Editing a nanobody against an Amycolatopsis carrier domain-containing protein

Target sequence: MIENSERSAREQEFGAVIADLLVKIAADVDIGHLSSDAIVNDEAIRHRDLADLGLGSLDWIKLAVMVANETGFELPDEALTNSGRRTIAGWSDALASASCHRRNWPDQRDRSSEREDAHAG

Starting nanobody sequence: QVQLQESGGGLVQAGGSLRLSCAASGSISSSDFMGWYRQAPGKQRELVAVIRRSFIYYADSVKGRFTISRDNAKNTVYLQMDSLRPEDTAVYYCNAILARSDGDGYWGQGTQVTVSS

Predicted complex (target, then binder):
Amino acid sequence: MIENSERSAREQEFGAVIADLLVKIAADVDIGHLSSDAIVNDEAIRHRDLADLGLGSLDWIKLAVMVANETGFELPDEALTNSGRRTIAGWSDALASASCHRRNWPDQRDRSSEREDAHAG
Amino acid sequence: QVQLQESGGGLVQAGGSLRLSCAASGSISSSDFMGWYRQAPGKQRELVAVIRRSFIYYADSVKGRFTISRDNAKNTVYLQMDSLRPEDTAVYYCNAILARSDGDGYWGQGTQVTVSS
């Protein structure tokens, strides 16, 4: 139960990261009018094959590289080869699963919490 | 900097075969994506195949007919095209996407493949 809540929150966070990067890639092409909020709130878009988004000369391979660099987690081969998993939803699920296998991994988004580390002296 | 040079295009009858080569110069490693795109007249450029280490992907339209491979010693990627169809007629472009980048790619100038019926 607690693990499912945390996993669902991570899945939503990864979905937002993927959508932000997609909008950044698409800024110079036909689909650049979509906002990140529109993408994360539309289940049809979230389940659409990324290869079918019409990115022009850009493609979902560029997005996969950017996602891996931004999140620190590589997408598994199935998320790249299976059209049913090559979606914002499928990538979000895969990244959430990868992050959950690192249970001793602390949250890396806020490094300033080191103020509790008090033995700088 | 990366420069890519394609070769091996030409005219072939339907059902025939061609092998494309792309020689890379500059800093390309086995961790980077290399692949092939194609663009037919009046259409957008589309992904054909990509390779990185042991990962290989093919577009559905070419799966089972095309084979991508890589020779790291020669810094060269190949596209073996079998059972060619008139619909495969296009300019074929080599592409590289560096793993430690924001996804910007390098492109060759392209090689024409024409499949006659």

The target was a carrier domain-containing protein from Amycolatopsis. The site was mostly helical, with a nonpolar surface formed by Leu58, Trp60, Ile61, Val65 and Leu80 among polar residues such as Lys62, Asn69, Glu74 and Asp77. The nanobody, or binder, met it with its three binding loops (CDR1 to CDR3) and part of its framework. Residues are numbered sequentially along each chain, not by an antibody scheme.

All structures and binding outcomes here were computed, not measured. Each step was compared with the template, the best design up to that point.

The first step put histidine in place of the binder's Phe55, a CDR2 residue resting on the target's Leu80 and Thr81. The edit was predicted to disfavor binding and was dropped. No reliable bound arrangement emerged, but a more polar ring plausibly made a poorer partner for leucine.

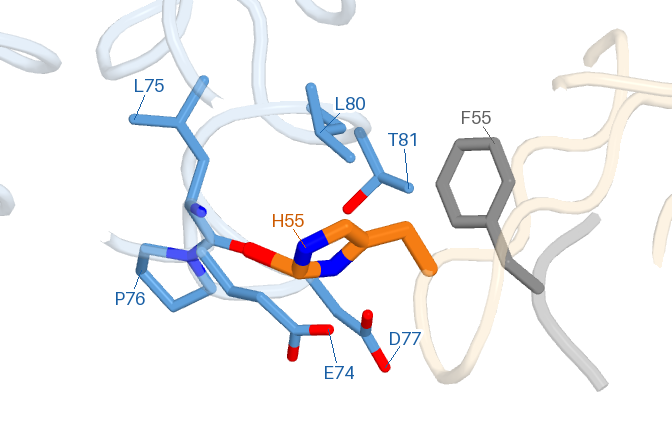
Histidine in place of binder Phe55 near target Asp77, Leu80 and Thr81, with the old side chain gray, the new one orange and target residues blue. Throughout, dashed lines are the polar contacts of just the one model drawn; the text counts only contacts that most of the models share.

Next came methionine in place of Gly105, a CDR3 residue with no lasting hold on the target. The variant's predicted grip was tighter, and it became the template. Met105 lay against the target's Leu58 and Lys62, probably covering nonpolar surface that glycine, lacking a side chain, could not reach. Among other changes, the backbone of the binder's Gly103 gained a hydrogen bond to that lysine, while its Tyr37 lost one to the target's Asp59.

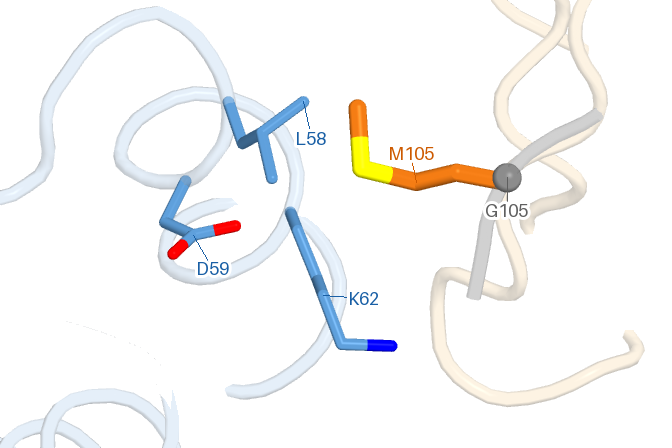
Methionine in place of binder Gly105, with target Leu58, Asp59 and Lys62.

The third step paired lysine in place of Val50, which touched the target's Ile61 from CDR2, with tyrosine in place of Asp104, which grazed the target's Lys62 from CDR3. The modelled complex formed about as readily, and neither edit was kept. Lys50 still met Ile61 and added a salt bridge to the target's Asp59, while Tyr104 remained peripheral. The binder shifted, however, and lost other contacts, including a hydrogen bond to the target's Asn69. Gains and losses may have cancelled.

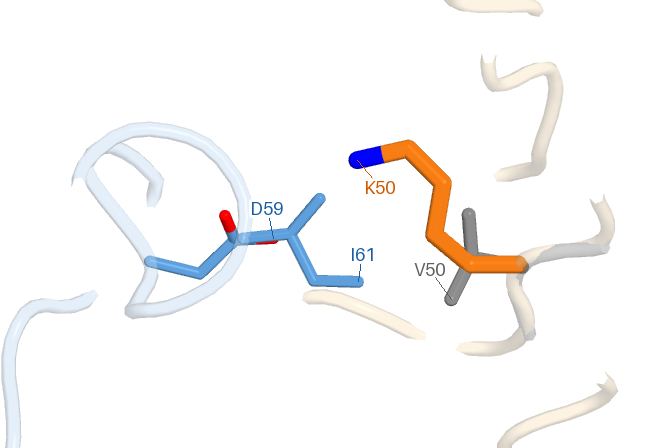
Lysine in place of binder Val50, with target Asp59 and Ile61 and the old binder laid onto the new pose.

The fourth step tried aspartate in place of the binder's Tyr57, a CDR2 residue lying against the target's Trp60 and Thr81. On this prediction, the edit would make binding weaker, so the tyrosine stayed. Aspartate hardly reached Trp60, and the binder moved, picking up polar contacts with the target's Glu74 and Asp77. These apparently could not compensate for having a short, charged group beside an aromatic surface.

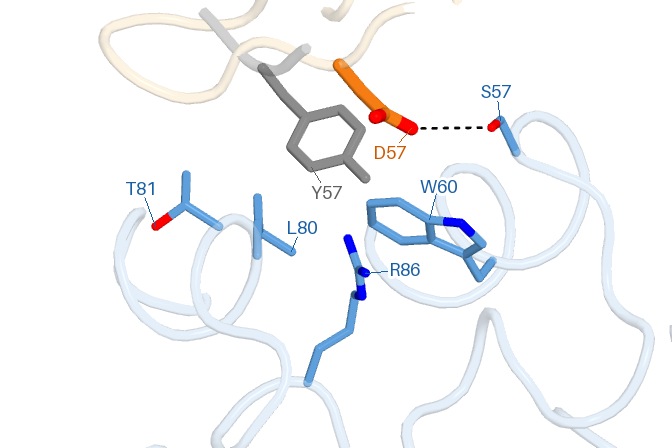
Aspartate in place of binder Tyr57, with target Trp60, Leu80 and Thr81.

The fifth step put tyrosine in place of Phe55, which in this template touched the target's Asp77, Leu80 and Thr81. This form was predicted to grip far less tightly and was discarded. Its position on the target was too uncertain to interpret. Tyrosine adds only a hydroxyl, so the spot may have lacked room or a suitable partner for that group.

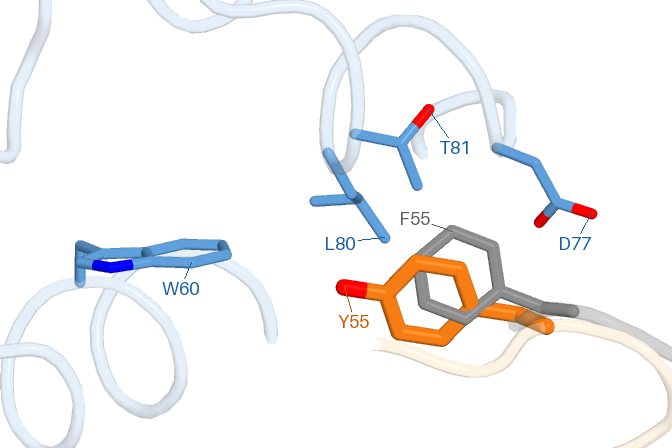
Tyrosine in place of binder Phe55, with target Trp60, Asp77, Leu80 and Thr81.

Then came tryptophan in place of Ile97, a CDR3 residue set against the target's Ile61. The edit was predicted to disfavor binding strongly, and isoleucine was retained. No dependable complex was found. The large, rigid ring system may simply not have fitted where isoleucine sat against the helix.

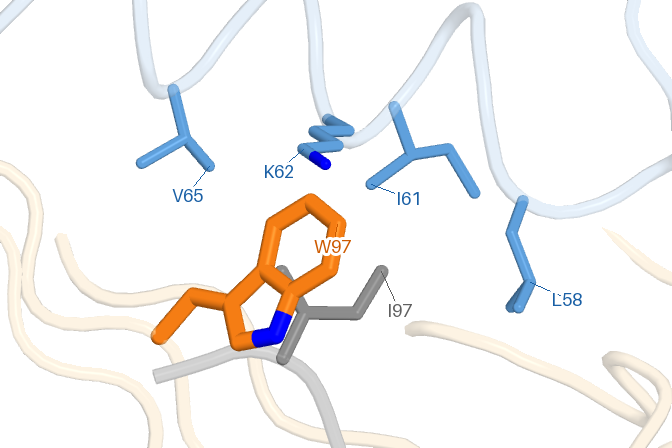
Tryptophan in place of binder Ile97, with target Leu58, Ile61, Lys62 and Val65.

The seventh step put leucine in place of Ile56, a CDR2 residue that only brushed the target's Thr81. The computed grip was about the same, and the template stood. The binder shifted, with its Arg53 gaining a salt bridge to the target's Glu74 and its Tyr57 leaving Thr81. Leucine stayed just as marginal, which probably explained why exchanging these isomers mattered little.

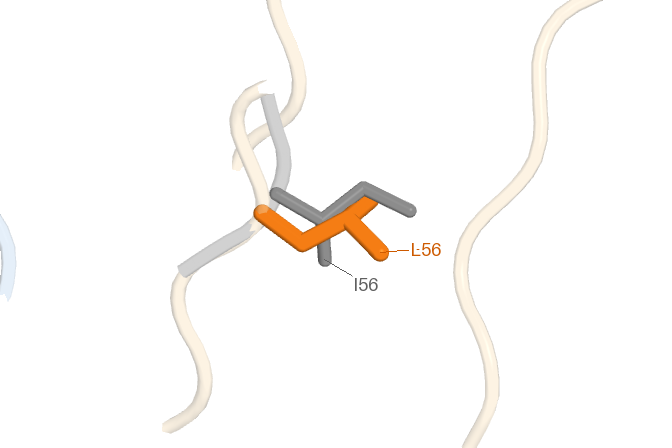
Leucine in place of binder Ile56, with no target residue near enough to be drawn.

The eighth step tried methionine in place of Ile97, the CDR3 partner of the target's Ile61. The modelled complex formed less readily, and the edit was set aside. Met97 reached more of the target, touching Lys62 and Val65 as well as Ile61, but the binder's Gly103 lost its hydrogen bond to Lys62 and its Tyr57 left the target's Thr81. A compact, branched side chain may have seated the surrounding residues better.

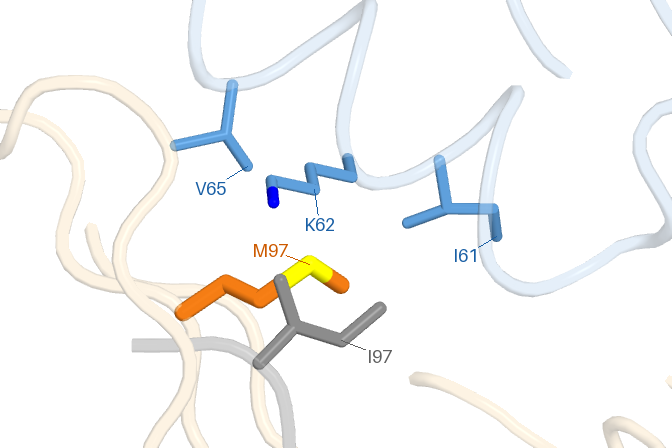
Methionine in place of binder Ile97, with target Ile61, Lys62 and Val65.

The ninth step combined proline in place of Tyr57 with valine in place of Ile97. The old residues touched the target's Trp60 and Thr81, and its Ile61, respectively. On this prediction, the pair would make binding much weaker, and both were dropped. There was no trustworthy structure to inspect. Proline could have distorted the backbone and valine could have left a gap, but their effects could not be separated.

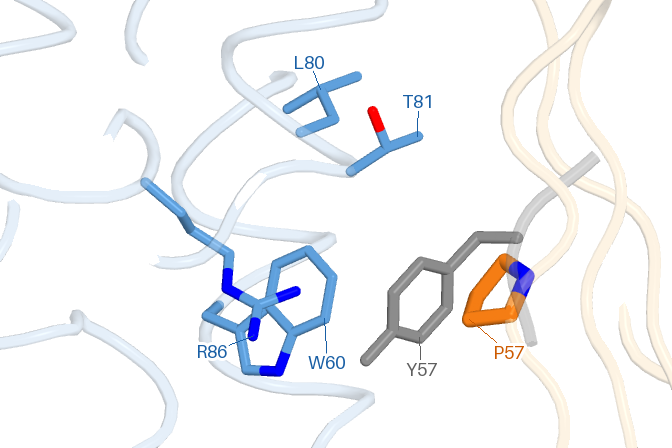
Proline in place of binder Tyr57, with target Trp60, Leu80 and Thr81.

The tenth step put arginine in place of Tyr57, again beside the target's Trp60 and Thr81, and phenylalanine in place of Met105, which lay on the target's Leu58 and Lys62. This form was expected to grip far less tightly and was not kept. Its placement was again uncertain. Either a charge near nonpolar surface or a stiff ring replacing a flexible chain could have been responsible.

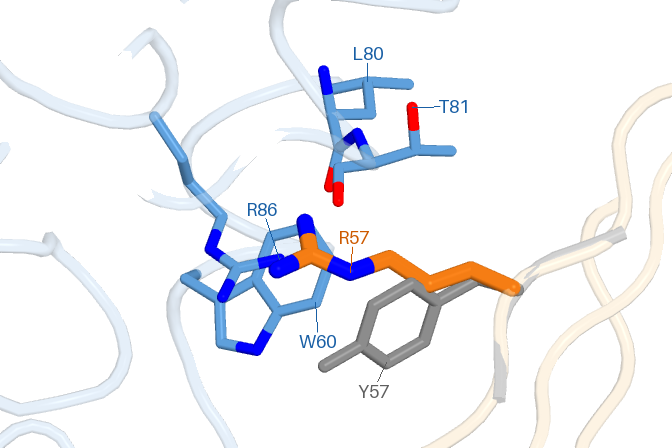
Arginine in place of binder Tyr57, laid onto the earlier design's pose, with target Trp60, Leu80, Thr81 and Arg86.

Next was leucine in place of Ala99, a CDR3 residue whose backbone hydrogen-bonded to the target's Asn69. The edit was predicted to disfavor binding, so alanine remained. Leu99 preserved that bond and added contact with the target's Val65, but the bond from the binder's Gly103 to the target's Lys62 disappeared. Leucine's forked end may have nudged the loop out of position.

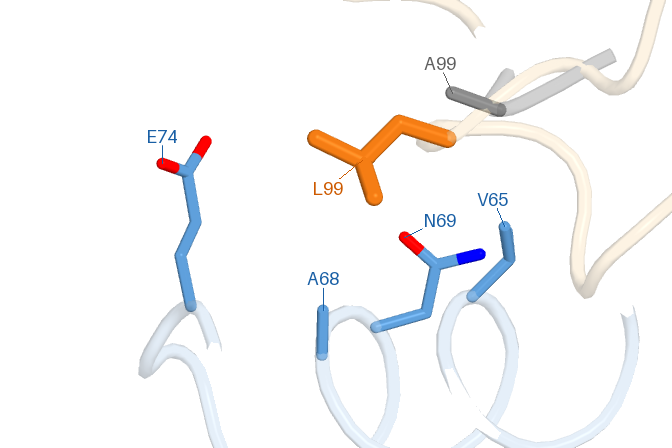
Leucine in place of binder Ala99, with target Val65, Ala68 and Asn69.

The twelfth step put methionine in place of Tyr57, still resting on the target's Trp60 and Thr81. The variant's predicted grip was tighter, and it became the template. Met57 kept only the Trp60 contact, but elsewhere the binder's Phe33, Tyr37 and Arg52 newly engaged the target's Leu80, Ser57 and Asp77, respectively. A slimmer side chain that remained nonpolar, unlike the earlier aspartate, may have let the two surfaces settle together.

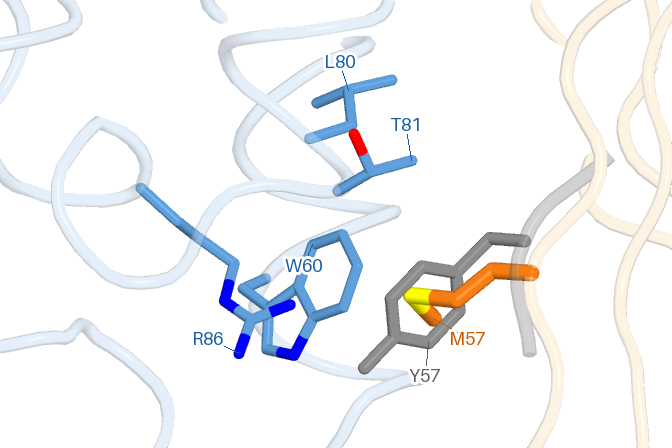
Methionine in place of binder Tyr57, with target Trp60, Leu80 and Thr81.

The thirteenth step tried asparagine in place of Phe33, a CDR1 residue spanning the target's Ile61, Val65 and Leu80. The modelled complex formed far less readily, and phenylalanine stayed. Asn33 scarcely touched Ile61 and Val65 and missed Leu80, and several other contacts fell away. A small polar amide probably could not replace a ring that covered three hydrophobic side chains at once.

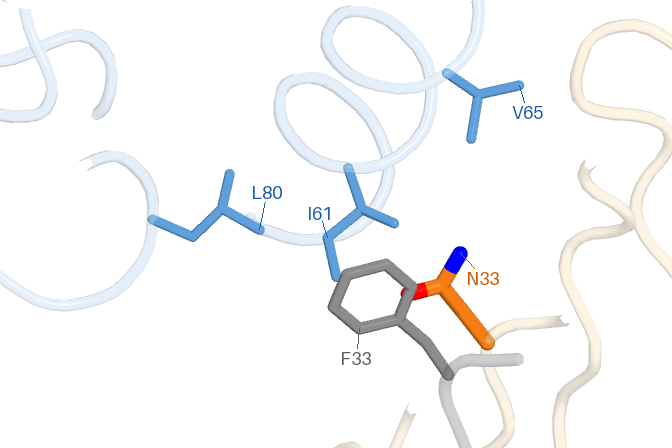
Asparagine in place of binder Phe33, with target Ile61, Val65 and Leu80.

The fourteenth step joined serine in place of Arg52, which made salt bridges from CDR2 to the target's Glu74 and Asp77, with isoleucine in place of Leu98, which skimmed the target's Val65 from CDR3. On this prediction, binding would be essentially no different, and the template was unchanged. Ser52 made no consistent contact and Ile98 remained marginal, while the binder's Met57 reached the target's Thr81. The salt bridges may have been worth little, as is common when water competes for the charges, although compensation by the second edit could not be excluded.

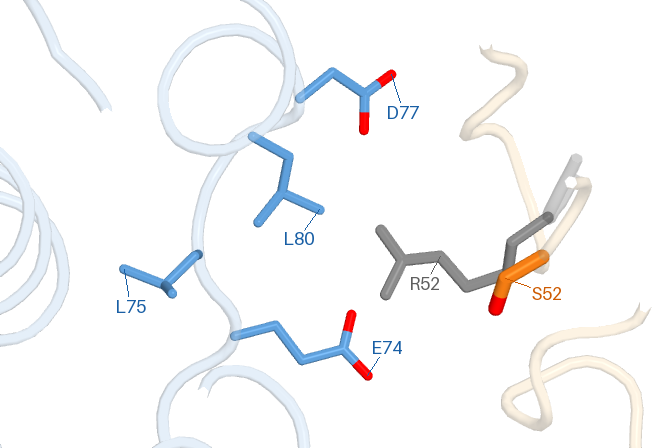
Serine in place of binder Arg52, with target Glu74, Asp77 and Leu80.

Then came methionine in place of Ala99, whose backbone was bonded to the target's Asn69. This form was predicted to grip more tightly and became the template. Met99 kept the bond and leaned on the target's Val65, while the binder's Arg52 lost its bridge to the target's Asp77. Leucine had made the same two contacts, so these alone did not explain the gain. An unbranched chain may have fitted with less strain, though the template had also changed between the two steps.

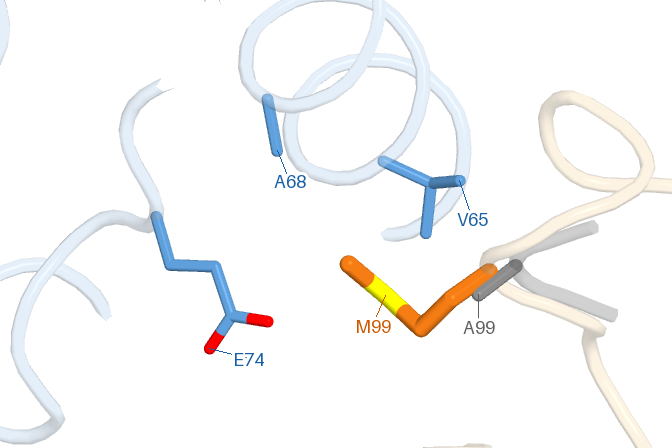
Methionine in place of binder Ala99, with target Val65, Ala68 and Glu74.

The sixteenth step made two CDR2 edits: tyrosine in place of Arg53, which formed a salt bridge with the target's Glu74, and leucine in place of Phe55, which touched the target's Asp77, Leu80 and Thr81. Together they were predicted to favor binding, and both entered the template. Tyr53 had no stable target contact, Leu55 retained Asp77 and Leu80, and the backbone of the binder's Asp102 gained a hydrogen bond to the target's Lys62. The smaller hydrophobic residue may have fitted more comfortably, but neither edit was tested alone.

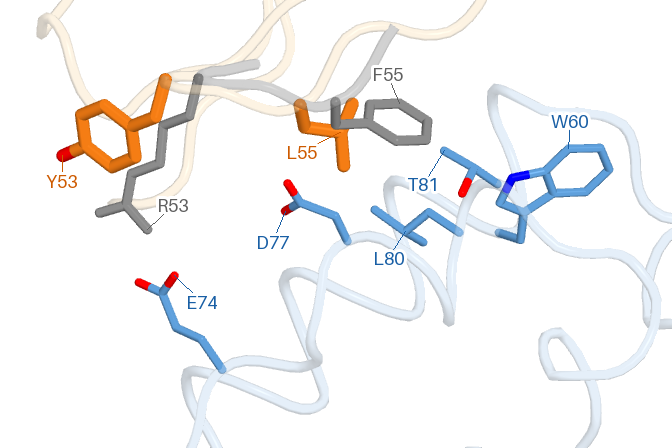
Tyrosine and leucine in place of binder Arg53 and Phe55, respectively, with target Glu74, Asp77, Leu80 and Thr81.

The seventeenth step put tyrosine in place of Leu55, which sat against the target's Asp77 and Leu80. The variant's computed grip was much looser, and leucine was retained. Tyr55 touched the same two residues, so the contacts offered no explanation. Taken with the earlier histidine and tyrosine results, the loss suggested that this position tolerated rings bearing polar groups poorly.

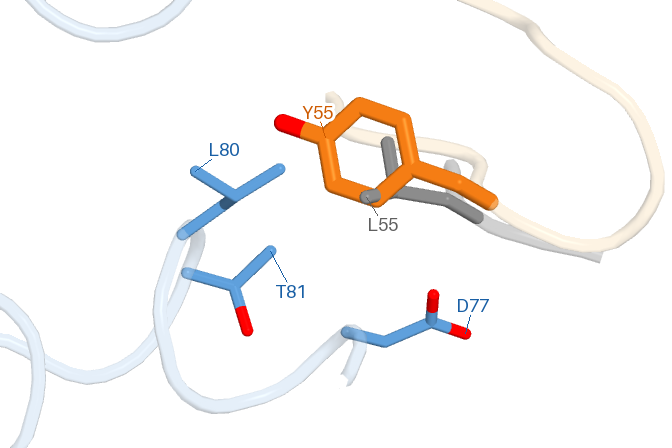
Tyrosine in place of binder Leu55, with target Asp77, Leu80 and Thr81.

The best design overall came from the sixteenth step and carried Tyr53, Leu55, Met57, Met99 and Met105. It was predicted to bind far better than the starting nanobody, with a confidently modelled interface.

Final nanobody sequence: QVQLQESGGGLVQAGGSLRLSCAASGSISSSDFMGWYRQAPGKQRELVAVIRYSLIMYADSVKGRFTISRDNAKNTVYLQMDSLRPEDTAVYYCNAILMRSDGDMYWGQGTQVTVSS

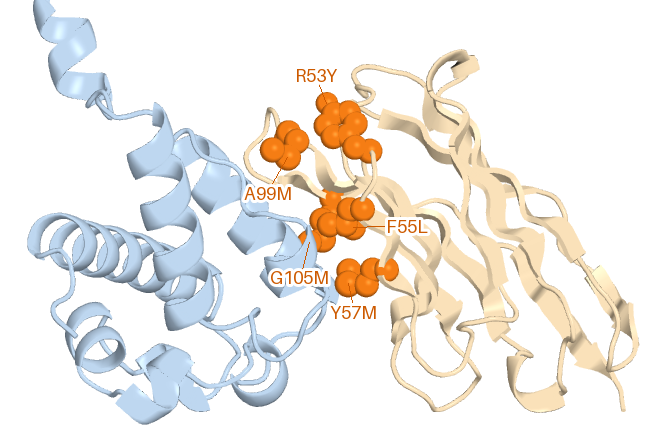
The final complex, with the target pale blue, the binder pale orange and side chains that differ from the start shown as orange spheres.

The predictions favored well-fitted nonpolar side chains across this target's helices. At the center, they favored the binder's aromatic Phe33 over the target's Ile61, Val65 and Leu80, with a compact Ile97 also against Ile61. Around that core, flexible methionines suited three binder positions: 105 against the target's Leu58 and Lys62, 99 against its Val65, and 57, which ended up against its Ile61, Leu80 and Thr81. Binder position 55 did best with a purely nonpolar residue beside the target's Leu80. Backbone hydrogen bonds from CDR3 to the target's Lys62 and Asn69 accompanied this packing, whereas salt bridges to its Glu74 and Asp77 seemed more dispensable.

On the binder, the predictions argued against a small polar residue at 33, histidine or tyrosine at 55, aspartate at 57, tryptophan or methionine at 97, and leucine at 99. They favored side chains that covered the target's hydrophobic surface without unsettling the contacts around them.